The target is a cupin domain-containing protein from Proteus.

Target sequence: MNNKIKKEINMSFFLDKEIEIEKVELGITRKILSRSKNMMVVKVFFDKDIEGKKHTHPHEQMVYILSGRFEYYIENESRILNKGDSVYIASGKYHYCKSLSEGVLLDIFTPSREDFIY

Starting minibinder sequence: QELTPRELALSNQLKAIARGYQRQMREINYYAGYMSPAERRRRIRRAQRRFRRAYRRFLRRNGLSPAYYR

Predicted starting complex, target first:
């Protein structure tokens, strides 16, 4: 039994300084923040000049830029995003981004990305 | 940039998984006033399980690992 996973699903408060950073790829780390079975918030940290892998998933996703500058690609479209900008990514669309500076963004998923946990 | 045929096929399979889940969630929301909170939670959990199983099957069928699919 994994008490950490079960406890976090039933929790209301997720304190940033108690959450461990996980490596995702070279130059990309994350903290899986608050979540339920139906939604998840993830904070993602990019070094400067990092290109994330193009990917797709059935989850709907929103992105919110906390700091830094990103070029965000969704299929055949791209936009430069700065602090305060946000993105909606519909299910199944291929997407990725490039960090143009050190930066931090939030990824919000529905339903929860249980594949990140288990 | 255009999707390759493989990329398009994968995208369409994922959209189908999402549409199935979204349909179930719309039904739950439409009938929410006619069911108990416990019934609503049970139906939501069932929809989430179906979604999860379909996505895991999709990953296996296409040789994709959950650890690398972000």
């Amino acid at each position: 039994m994994n008490n950490k996973i079960k406890k976090e699903i039933n929790m209301s408060f997720f304190l940033d300084k108690e959450i461990e950073i996980e490596k995702v790829e070279l130059g990309i780390t994350r903290k899986i923040l608050s979540r339920s079975k139906n939604m998840m918030v993830v904070k993602v940290f990019f070094d400067k000049d990092i290109e994330g892998k193009k990917h797709t998933h059935p989850h709907e996703q929103m992105v919110y830029i906390l700091s830094g500058r990103f070029e965000y690609y969704i299929e055949n479209e791209s936009r430069i995003l700065n602090k305060g900008d946000s993105v909606y990514i519909a299910s199944g669309k291929y997407h990725y981004c490039k960090s143009l500076s050190e930066g931090v963004l939030l990824d919000i998923f529905t339903p929860s990305r249980e594949d990140f946990i288990y | 940039q255009e999707l390759t045929p493989r990329e398009l096929a994968l995208s369409n399979q994922l959209k189908a998984i999402a549409r199935g889940y979204q349909r179930q969630m719309r039904e739950i929301n439409y009938y929410a006033g006619y069911m108990s909170p416990a019934e609503r939670r049970r139906r939501i959990r069932r929809a989430q399980r179906r979604f999860r199983r379909a996505y895991r099957r999709f990953l296996r069928r296409n040789g994709l690992s959950p650890a690398y699919y972000r």

Every structure and outcome here is computed, and none has been measured.

The first candidate is L14F/I17R/F51L. In the starting design, which serves as the reference, binder Leu14, Ile17 and Phe51 surround target Pro58. Leu14 also reaches target Thr56, His57 and Gly92, and Phe51 reaches His59 and Pro111. Introduce these swaps and predicted binding declines. The variant cannot be placed reliably, so its contacts are unknown. Reshaping this nonpolar cluster and adding a charge may spoil the fit, but no single swap can be blamed.

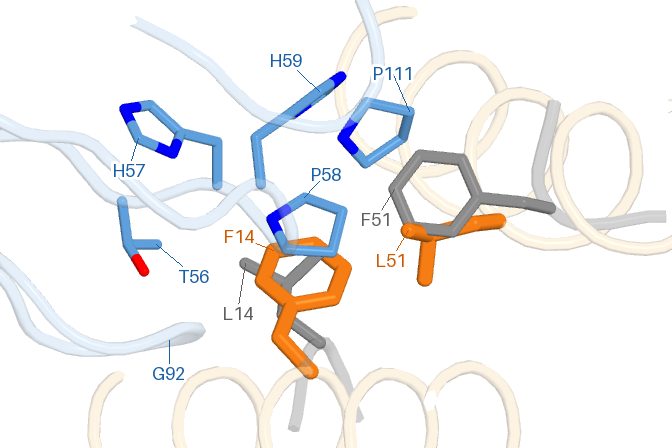
L14F and F51L around target His57, Pro58, His59 and Pro111, with old side chains gray, new ones orange and target residues blue. In every panel, a dashed line is a polar contact in that particular model; some don't hold up in repeat predictions, and the text doesn't count them.

Next is L3G/S11E. Binder Leu3 rests on target Tyr94, and Ser11, in helix 1, hydrogen-bonds to the backbone of target Gly92. The model shows impaired binding, again with no trustworthy placement. Glycine gives up the leucine's nonpolar surface, and glutamate is probably a poor substitute for a small hydroxyl so close to the target backbone.

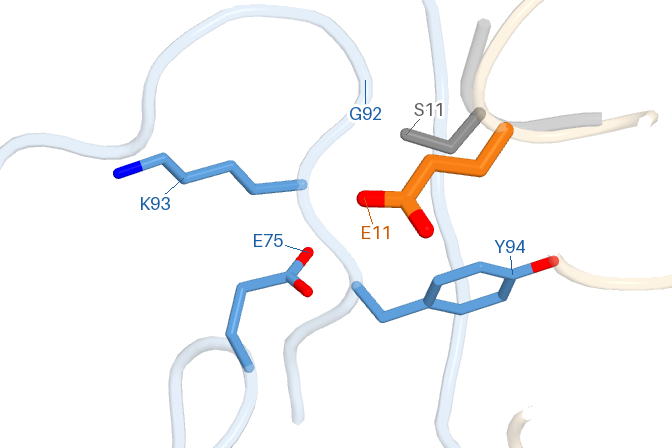
S11E beside target Glu75, Gly92, Lys93 and Tyr94.

R52F replaces a helix 2 arginine that forms a salt bridge with target Glu114. Following this swap, predicted binding is enhanced. Phe52 lies against Glu114, and binder Lys15 gains contact with target Gly92. An exposed salt bridge may be worth little, since water solvates both partners well, and a neutral residue seems to suit the site better. R52F enters the reference.

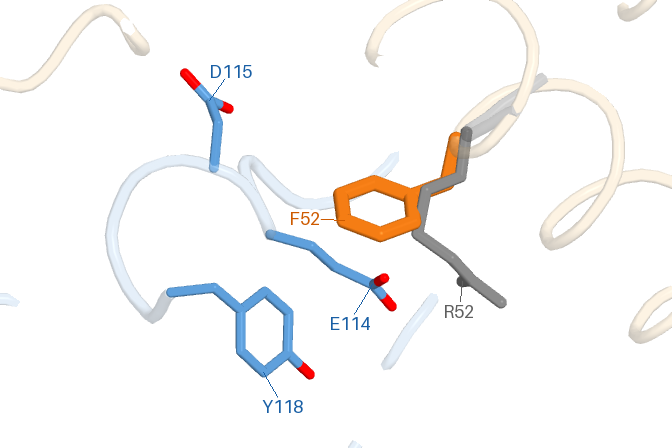
R52F near target Glu114, Asp115 and Tyr118.

In E7K/A67Y/R70E, binder Glu7 starts out paired with target Lys54 and touching Tyr94, Ala67 has no persistent partner, and the terminal Arg70 leans on target His55. This variant is dropped, as it is predicted to bind worse. Its position on the target is uncertain. A lysine facing Lys54 would turn attraction into repulsion, though the tail swaps may also contribute.

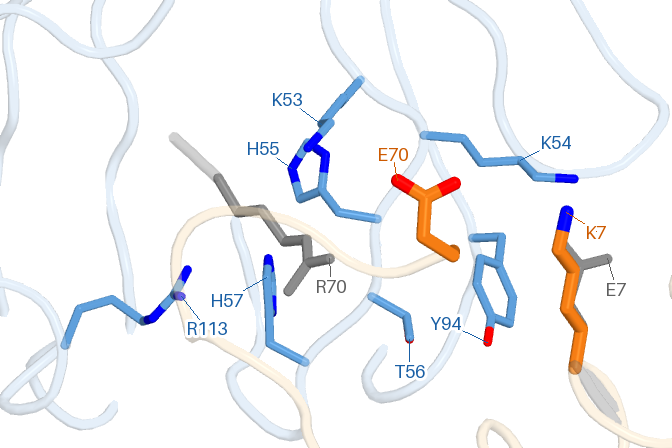
R70E and E7K, laid onto the earlier design's pose, near target Lys54, His55, Tyr94 and Arg113.

E7D/Q22N/F52Y alters the binder's partner for target Lys54, a glutamine that grazes target Glu60 and Ser91, and the ring against target Glu114. Make these swaps and predicted binding hardly shifts, so the reference stays. Asp7 keeps the salt bridge and adds a backbone hydrogen bond to target Tyr94, Asn22 has no lasting contact, and Tyr52 touches target Glu114 and Asp115. Binder Gln1 also gains hydrogen bonds. Keeping the charge at 7 and a neutral residue at 52 probably preserves what matters.

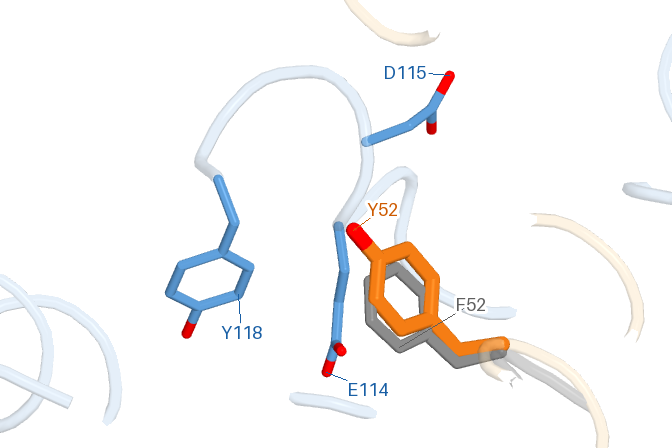
F52Y near target Glu114, Asp115 and Tyr118.

Then comes A18N/R45A/R70G. Binder Ala18 only brushes target Pro58 and Ser91, Arg45 has no regular partner, and Arg70 lies against target His55. The computed result is greatly improved binding. Asn18 hydrogen-bonds to the backbone of target Pro58 and contacts Ser91, while Ala45 skims target Lys37. The backbone of Gly70 hydrogen-bonds to target His55, His57, Gln61 and His95, and binder Tyr69 gains target Phe46 and Gly52. Shedding the bulky terminal side chain plausibly lets the tail settle into this histidine-rich pocket, although the credit cannot be divided among the swaps. All three are carried forward.

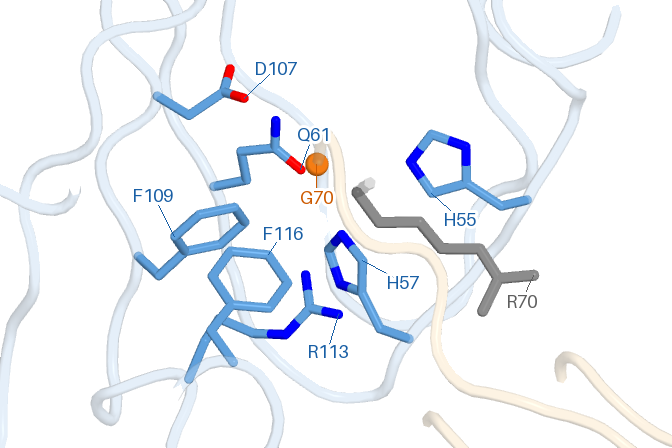
R70G among target His55, His57, Gln61, Asp107 and Arg113.

E7S changes only the binder glutamate that pairs with target Lys54 and touches Tyr94. After the swap, predicted binding is reduced. Ser7 still touches Tyr94 and makes a backbone hydrogen bond to it, but the salt bridge is gone, as is the bond from binder Gly70 to target His57. Together with the aspartate and lysine variants, this suggests that position 7 needs a negative charge.

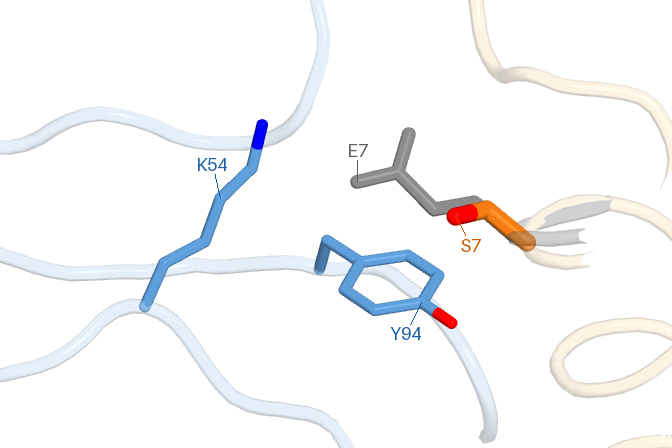
E7S beside target Lys54 and Tyr94.

L14V/F52S shrinks two binder side chains: Leu14, against target Thr56, His57, Pro58 and Gly92, and Phe52, which now spans target Glu114, Asp115 and Tyr118. The variant brings no clear gain or loss in predicted binding and is not adopted. Val14 keeps the leucine's partners except Thr56, Ser52 hydrogen-bonds to Glu114, and binder Ser11 regains a contact with target Tyr94. A smaller aliphatic residue seems adequate at 14, and the hydrogen bond may offset the missing ring.

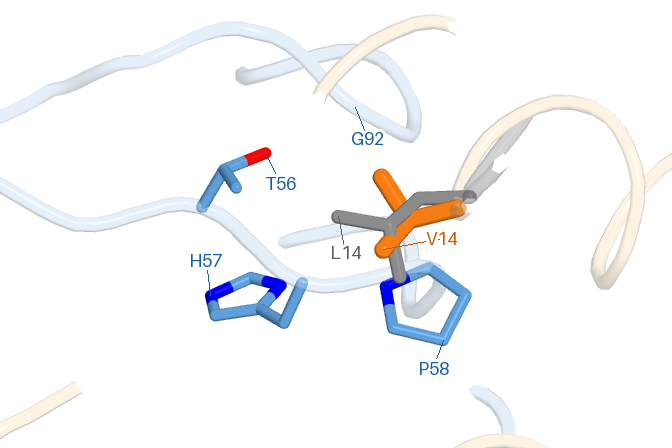
L14V against target Thr56, His57, Pro58 and Gly92.

F52N takes the same ring away from target Glu114, Asp115 and Tyr118, with no accompanying swap. Introduce it and expected binding stays about level, leaving Phe52 in the reference. Asn52 touches Glu114 and hydrogen-bonds to it. The earlier gain at this position may therefore owe more to removing arginine than to adding an aromatic ring.

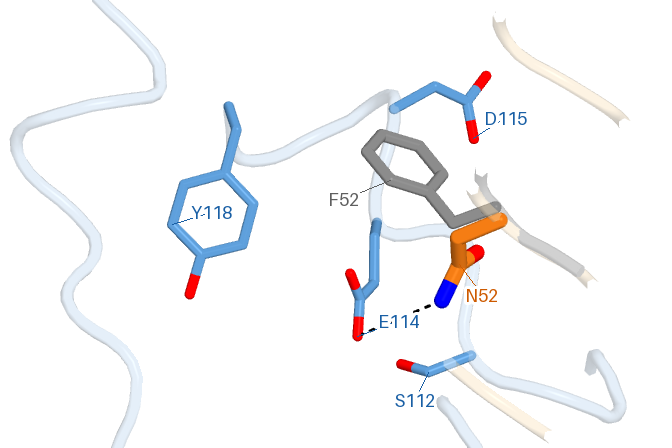
F52N near target Ser112, Glu114, Asp115 and Tyr118.

F51Y/F52R/Y68R involves binder Phe51, on target Pro58, His59 and Pro111; Phe52, on target Glu114, Asp115 and Tyr118; and Tyr68, whose backbone bonds to target Arg30. The model gives impaired binding. Tyr51 adds hydrogen bonds to the backbone of Pro58 and His59, but binder Asn18 loses its own bond to Pro58. Arg52 restores the Glu114 salt bridge, and Arg68 touches target Val24 while keeping the backbone bond. Reversing R52F is a likely cost, and the new hydroxyl may compete with Asn18.

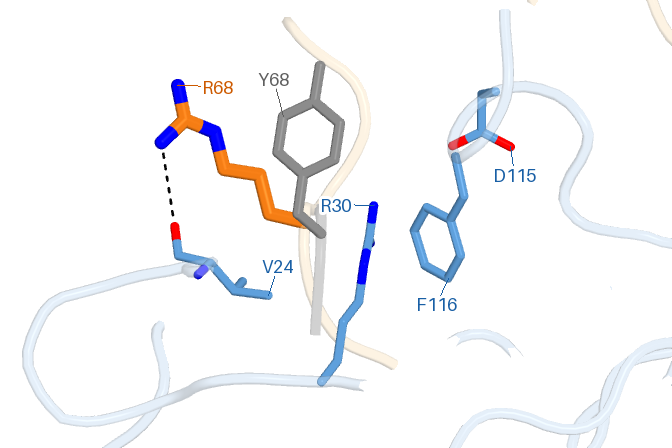
Y68R near target Val24, Arg30, Asp115 and Phe116.

Q1S shortens the binder's N-terminal residue, which only grazes target Glu75 and Asn76. Following this swap, predicted binding is essentially unaltered, and so is the reference. Ser1 just skims Asn76, suggesting that this position contributes little.

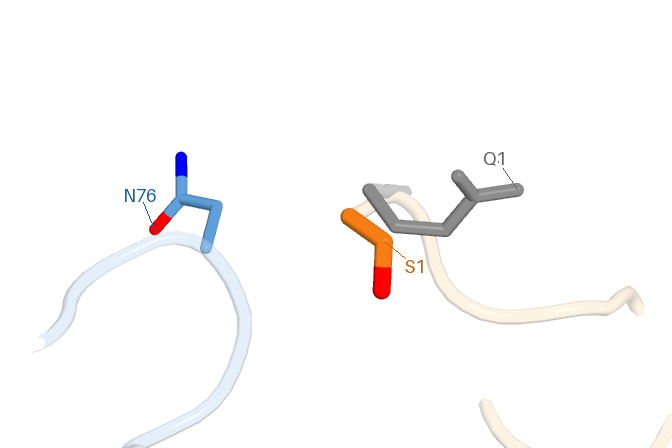
Q1S near target Asn76.

In Q48A/Y68L, binder Gln48 starts against target Lys37, and Tyr68 holds target Arg30 through its backbone. This variant is predicted to bind better, and both swaps join the reference. Ala48 still touches Lys37, and Leu68 keeps the backbone bond while resting on target Val24. Binder Tyr69 gains contact with target Glu25 and a hydrogen bond to the backbone of Gly52, while Gly70 loses its bond to target His57. Leucine is a natural nonpolar partner for valine, but the unfavorable Arg68 candidate showed the same contact changes in the tail, so these alone do not explain the gain.

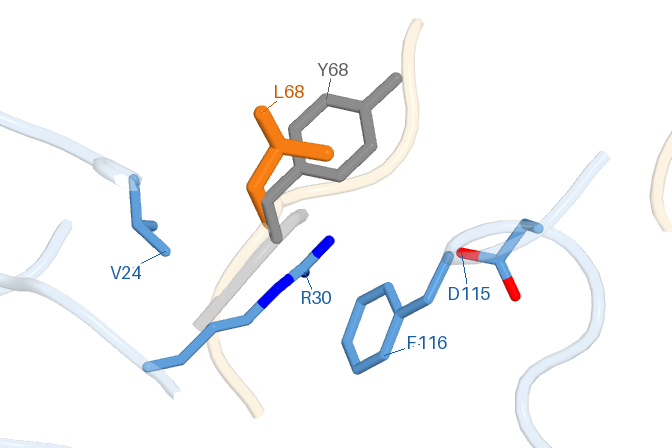
Y68L near target Val24, Arg30, Asp115 and Phe116.

Q1D/K15Q/P66A acts on the edges of the interface. Binder Gln1 brushes target Asn76, Lys15 brushes target Ser91 and Gly92, and Pro66 sits against target Asp115. Put these swaps in and computed binding barely moves, so none is kept. Asp1 and Gln15 make only glancing contacts, and Ala66 still meets Asp115. Neither the charge at 15 nor the proline ring appears essential.

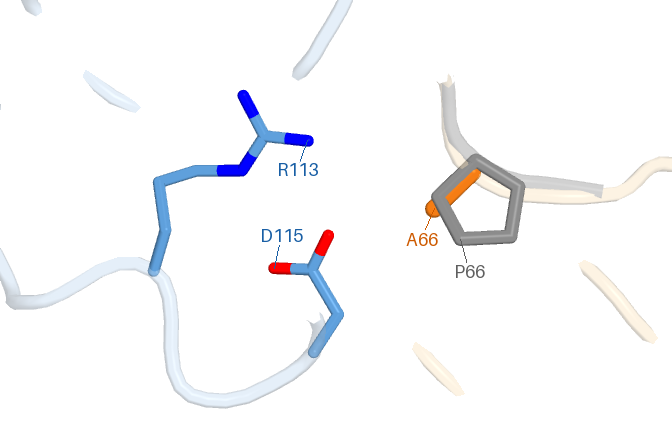
P66A beside target Arg113 and Asp115.

L14P/N18D/Y21R runs along helix 1, where binder Leu14 covers target Thr56, His57, Pro58 and Gly92, Asn18 bonds to the Pro58 backbone, and Tyr21 lies on target Pro111. The modelled result is severely impaired binding. Pro14 no longer reaches Thr56, Asp18 loses the hydrogen bond and puts a negative charge near target Glu60, and Arg21 still touches Pro111. Binder Ser11 also loses its bond to Gly92. Proline probably distorts the helix, and aspartate, unlike asparagine, cannot donate a side-chain hydrogen bond to a backbone carbonyl.

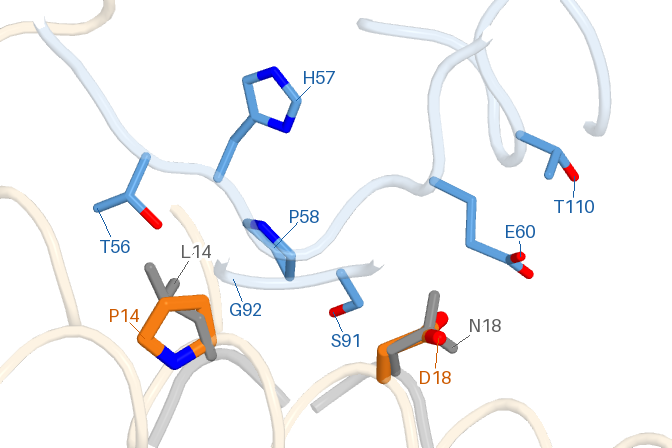
L14P and N18D near target Thr56, His57, Pro58, Glu60, Ser91 and Gly92.

Y21D/M25I replaces the binder tyrosine on target Pro111 and a methionine that skims target Asn38. With these swaps, predicted binding is reduced. Asp21 hardly reaches Pro111, and Ile25 makes no lasting contact. Aromatic rings stack well on proline, so losing that cover is the likelier cause.

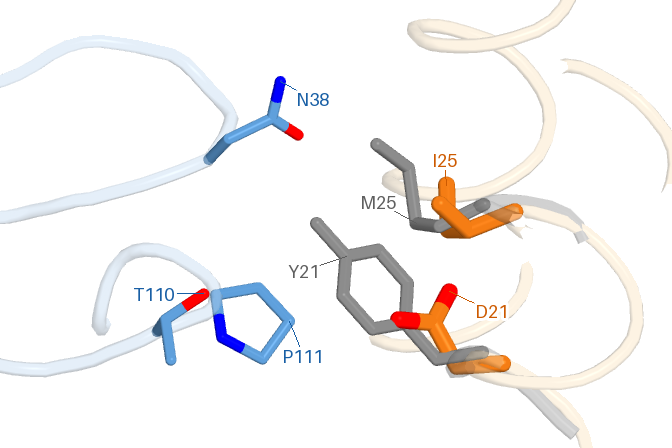
Y21D and M25I near target Asn38, Thr110 and Pro111.

In K15L/L68M/Y69E, binder Lys15 starts at the fringe of target Ser91 and Gly92, and Leu68 meets target Val24 and Arg30. Tyr69 nestles among target Glu25, Phe46, Gly52, Lys53 and His55, hydrogen-bonding to the Gly52 and Lys53 backbone. The variant is predicted to bind worse and is set aside. Leu15 stays peripheral and Met68 keeps the leucine's contacts. Glu69, however, loses Phe46, His55 and the Gly52 bond, and brings a like charge close to Glu25. Binder Gly70 also loses a bond to target Asp107. The site at 69 probably needs a large uncharged ring.

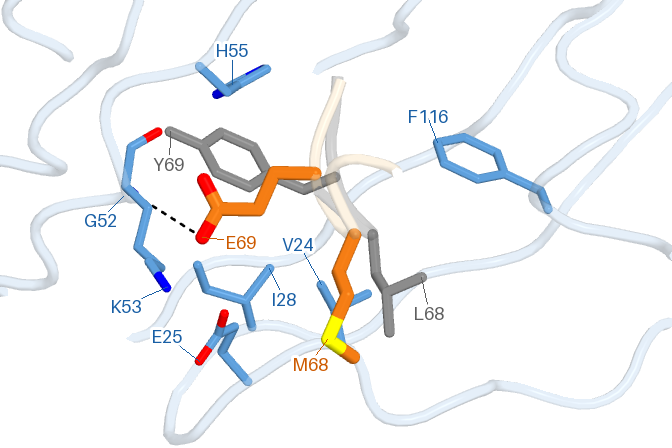
Y69E and L68M near target Val24, Glu25, Ile28, Gly52, Lys53 and His55.

L3N/S11E/A45L changes binder Leu3, on target Tyr94; Ser11, bonded to the backbone of target Gly92; and Ala45, just within reach of target Lys37. Introduce these and predicted binding declines. Asn3 trades Tyr94 for a hydrogen bond to target Glu75, and Leu45 sits against Lys37. Glu11 loses the Gly92 bond and approaches Glu75, which probably repels it. Both candidates with S11E also remove Leu3, so the two effects cannot be separated.

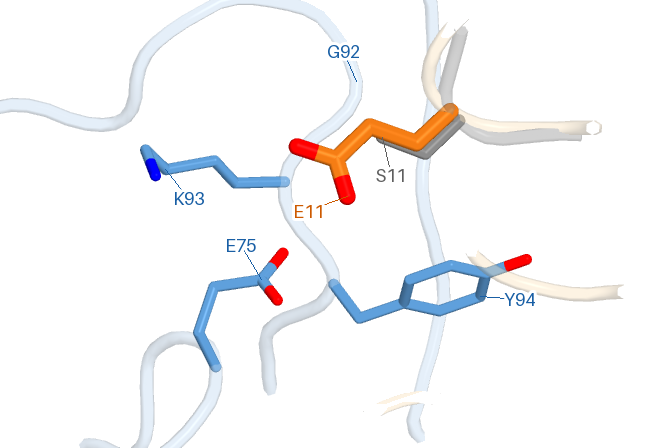
S11E beside target Glu75, Gly92, Lys93 and Tyr94.

The best design overall carries A18N/R45A/Q48A/R52F/Y68L/R70G. It is predicted to bind far better than the starting design, and its interface is modelled with confidence.

Final sequence: QELTPRELALSNQLKAINRGYQRQMREINYYAGYMSPAERRRRIARAARRFFRAYRRFLRRNGLSPALYG

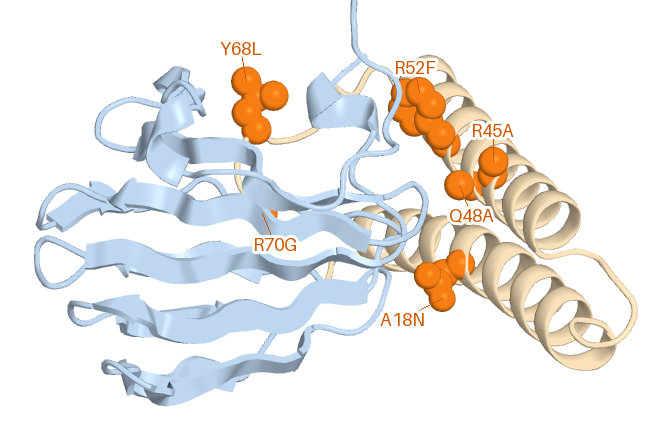
The whole final complex, with the target pale blue, the binder pale orange and side chains that differ from the start as orange spheres.

For this target, the predictions favor nonpolar cover around Pro58 and Pro111, supplied by binder Leu14 (valine appears tolerable), Ile17, Phe51 and Tyr55, with an aromatic residue at 21. Along the binder's N-terminal stretch, they favor leucine at 3 on target Tyr94, an acidic residue at 7 for target Lys54, serine at 11 for the Gly92 backbone, and a neutral hydrogen-bond donor at 18 for the Pro58 backbone. Binder position 52 accepts varied neutral side chains beside target Glu114, and alanine suffices at 45 and 48. In the tail, the predictions favor leucine at 68 against target Val24, tyrosine at 69 beside target Phe46, and a terminal glycine whose backbone reaches target His55, Gln61, His95 and Asp107.

The predictions argue against losing the negative charge at binder position 7 and against arginine at 52. On the less direct evidence of combined swaps, they also disfavor proline at 14, aspartate at 21, and acidic residues at 11, 18 and 69, which face target Glu75, Glu60 and Glu25 respectively.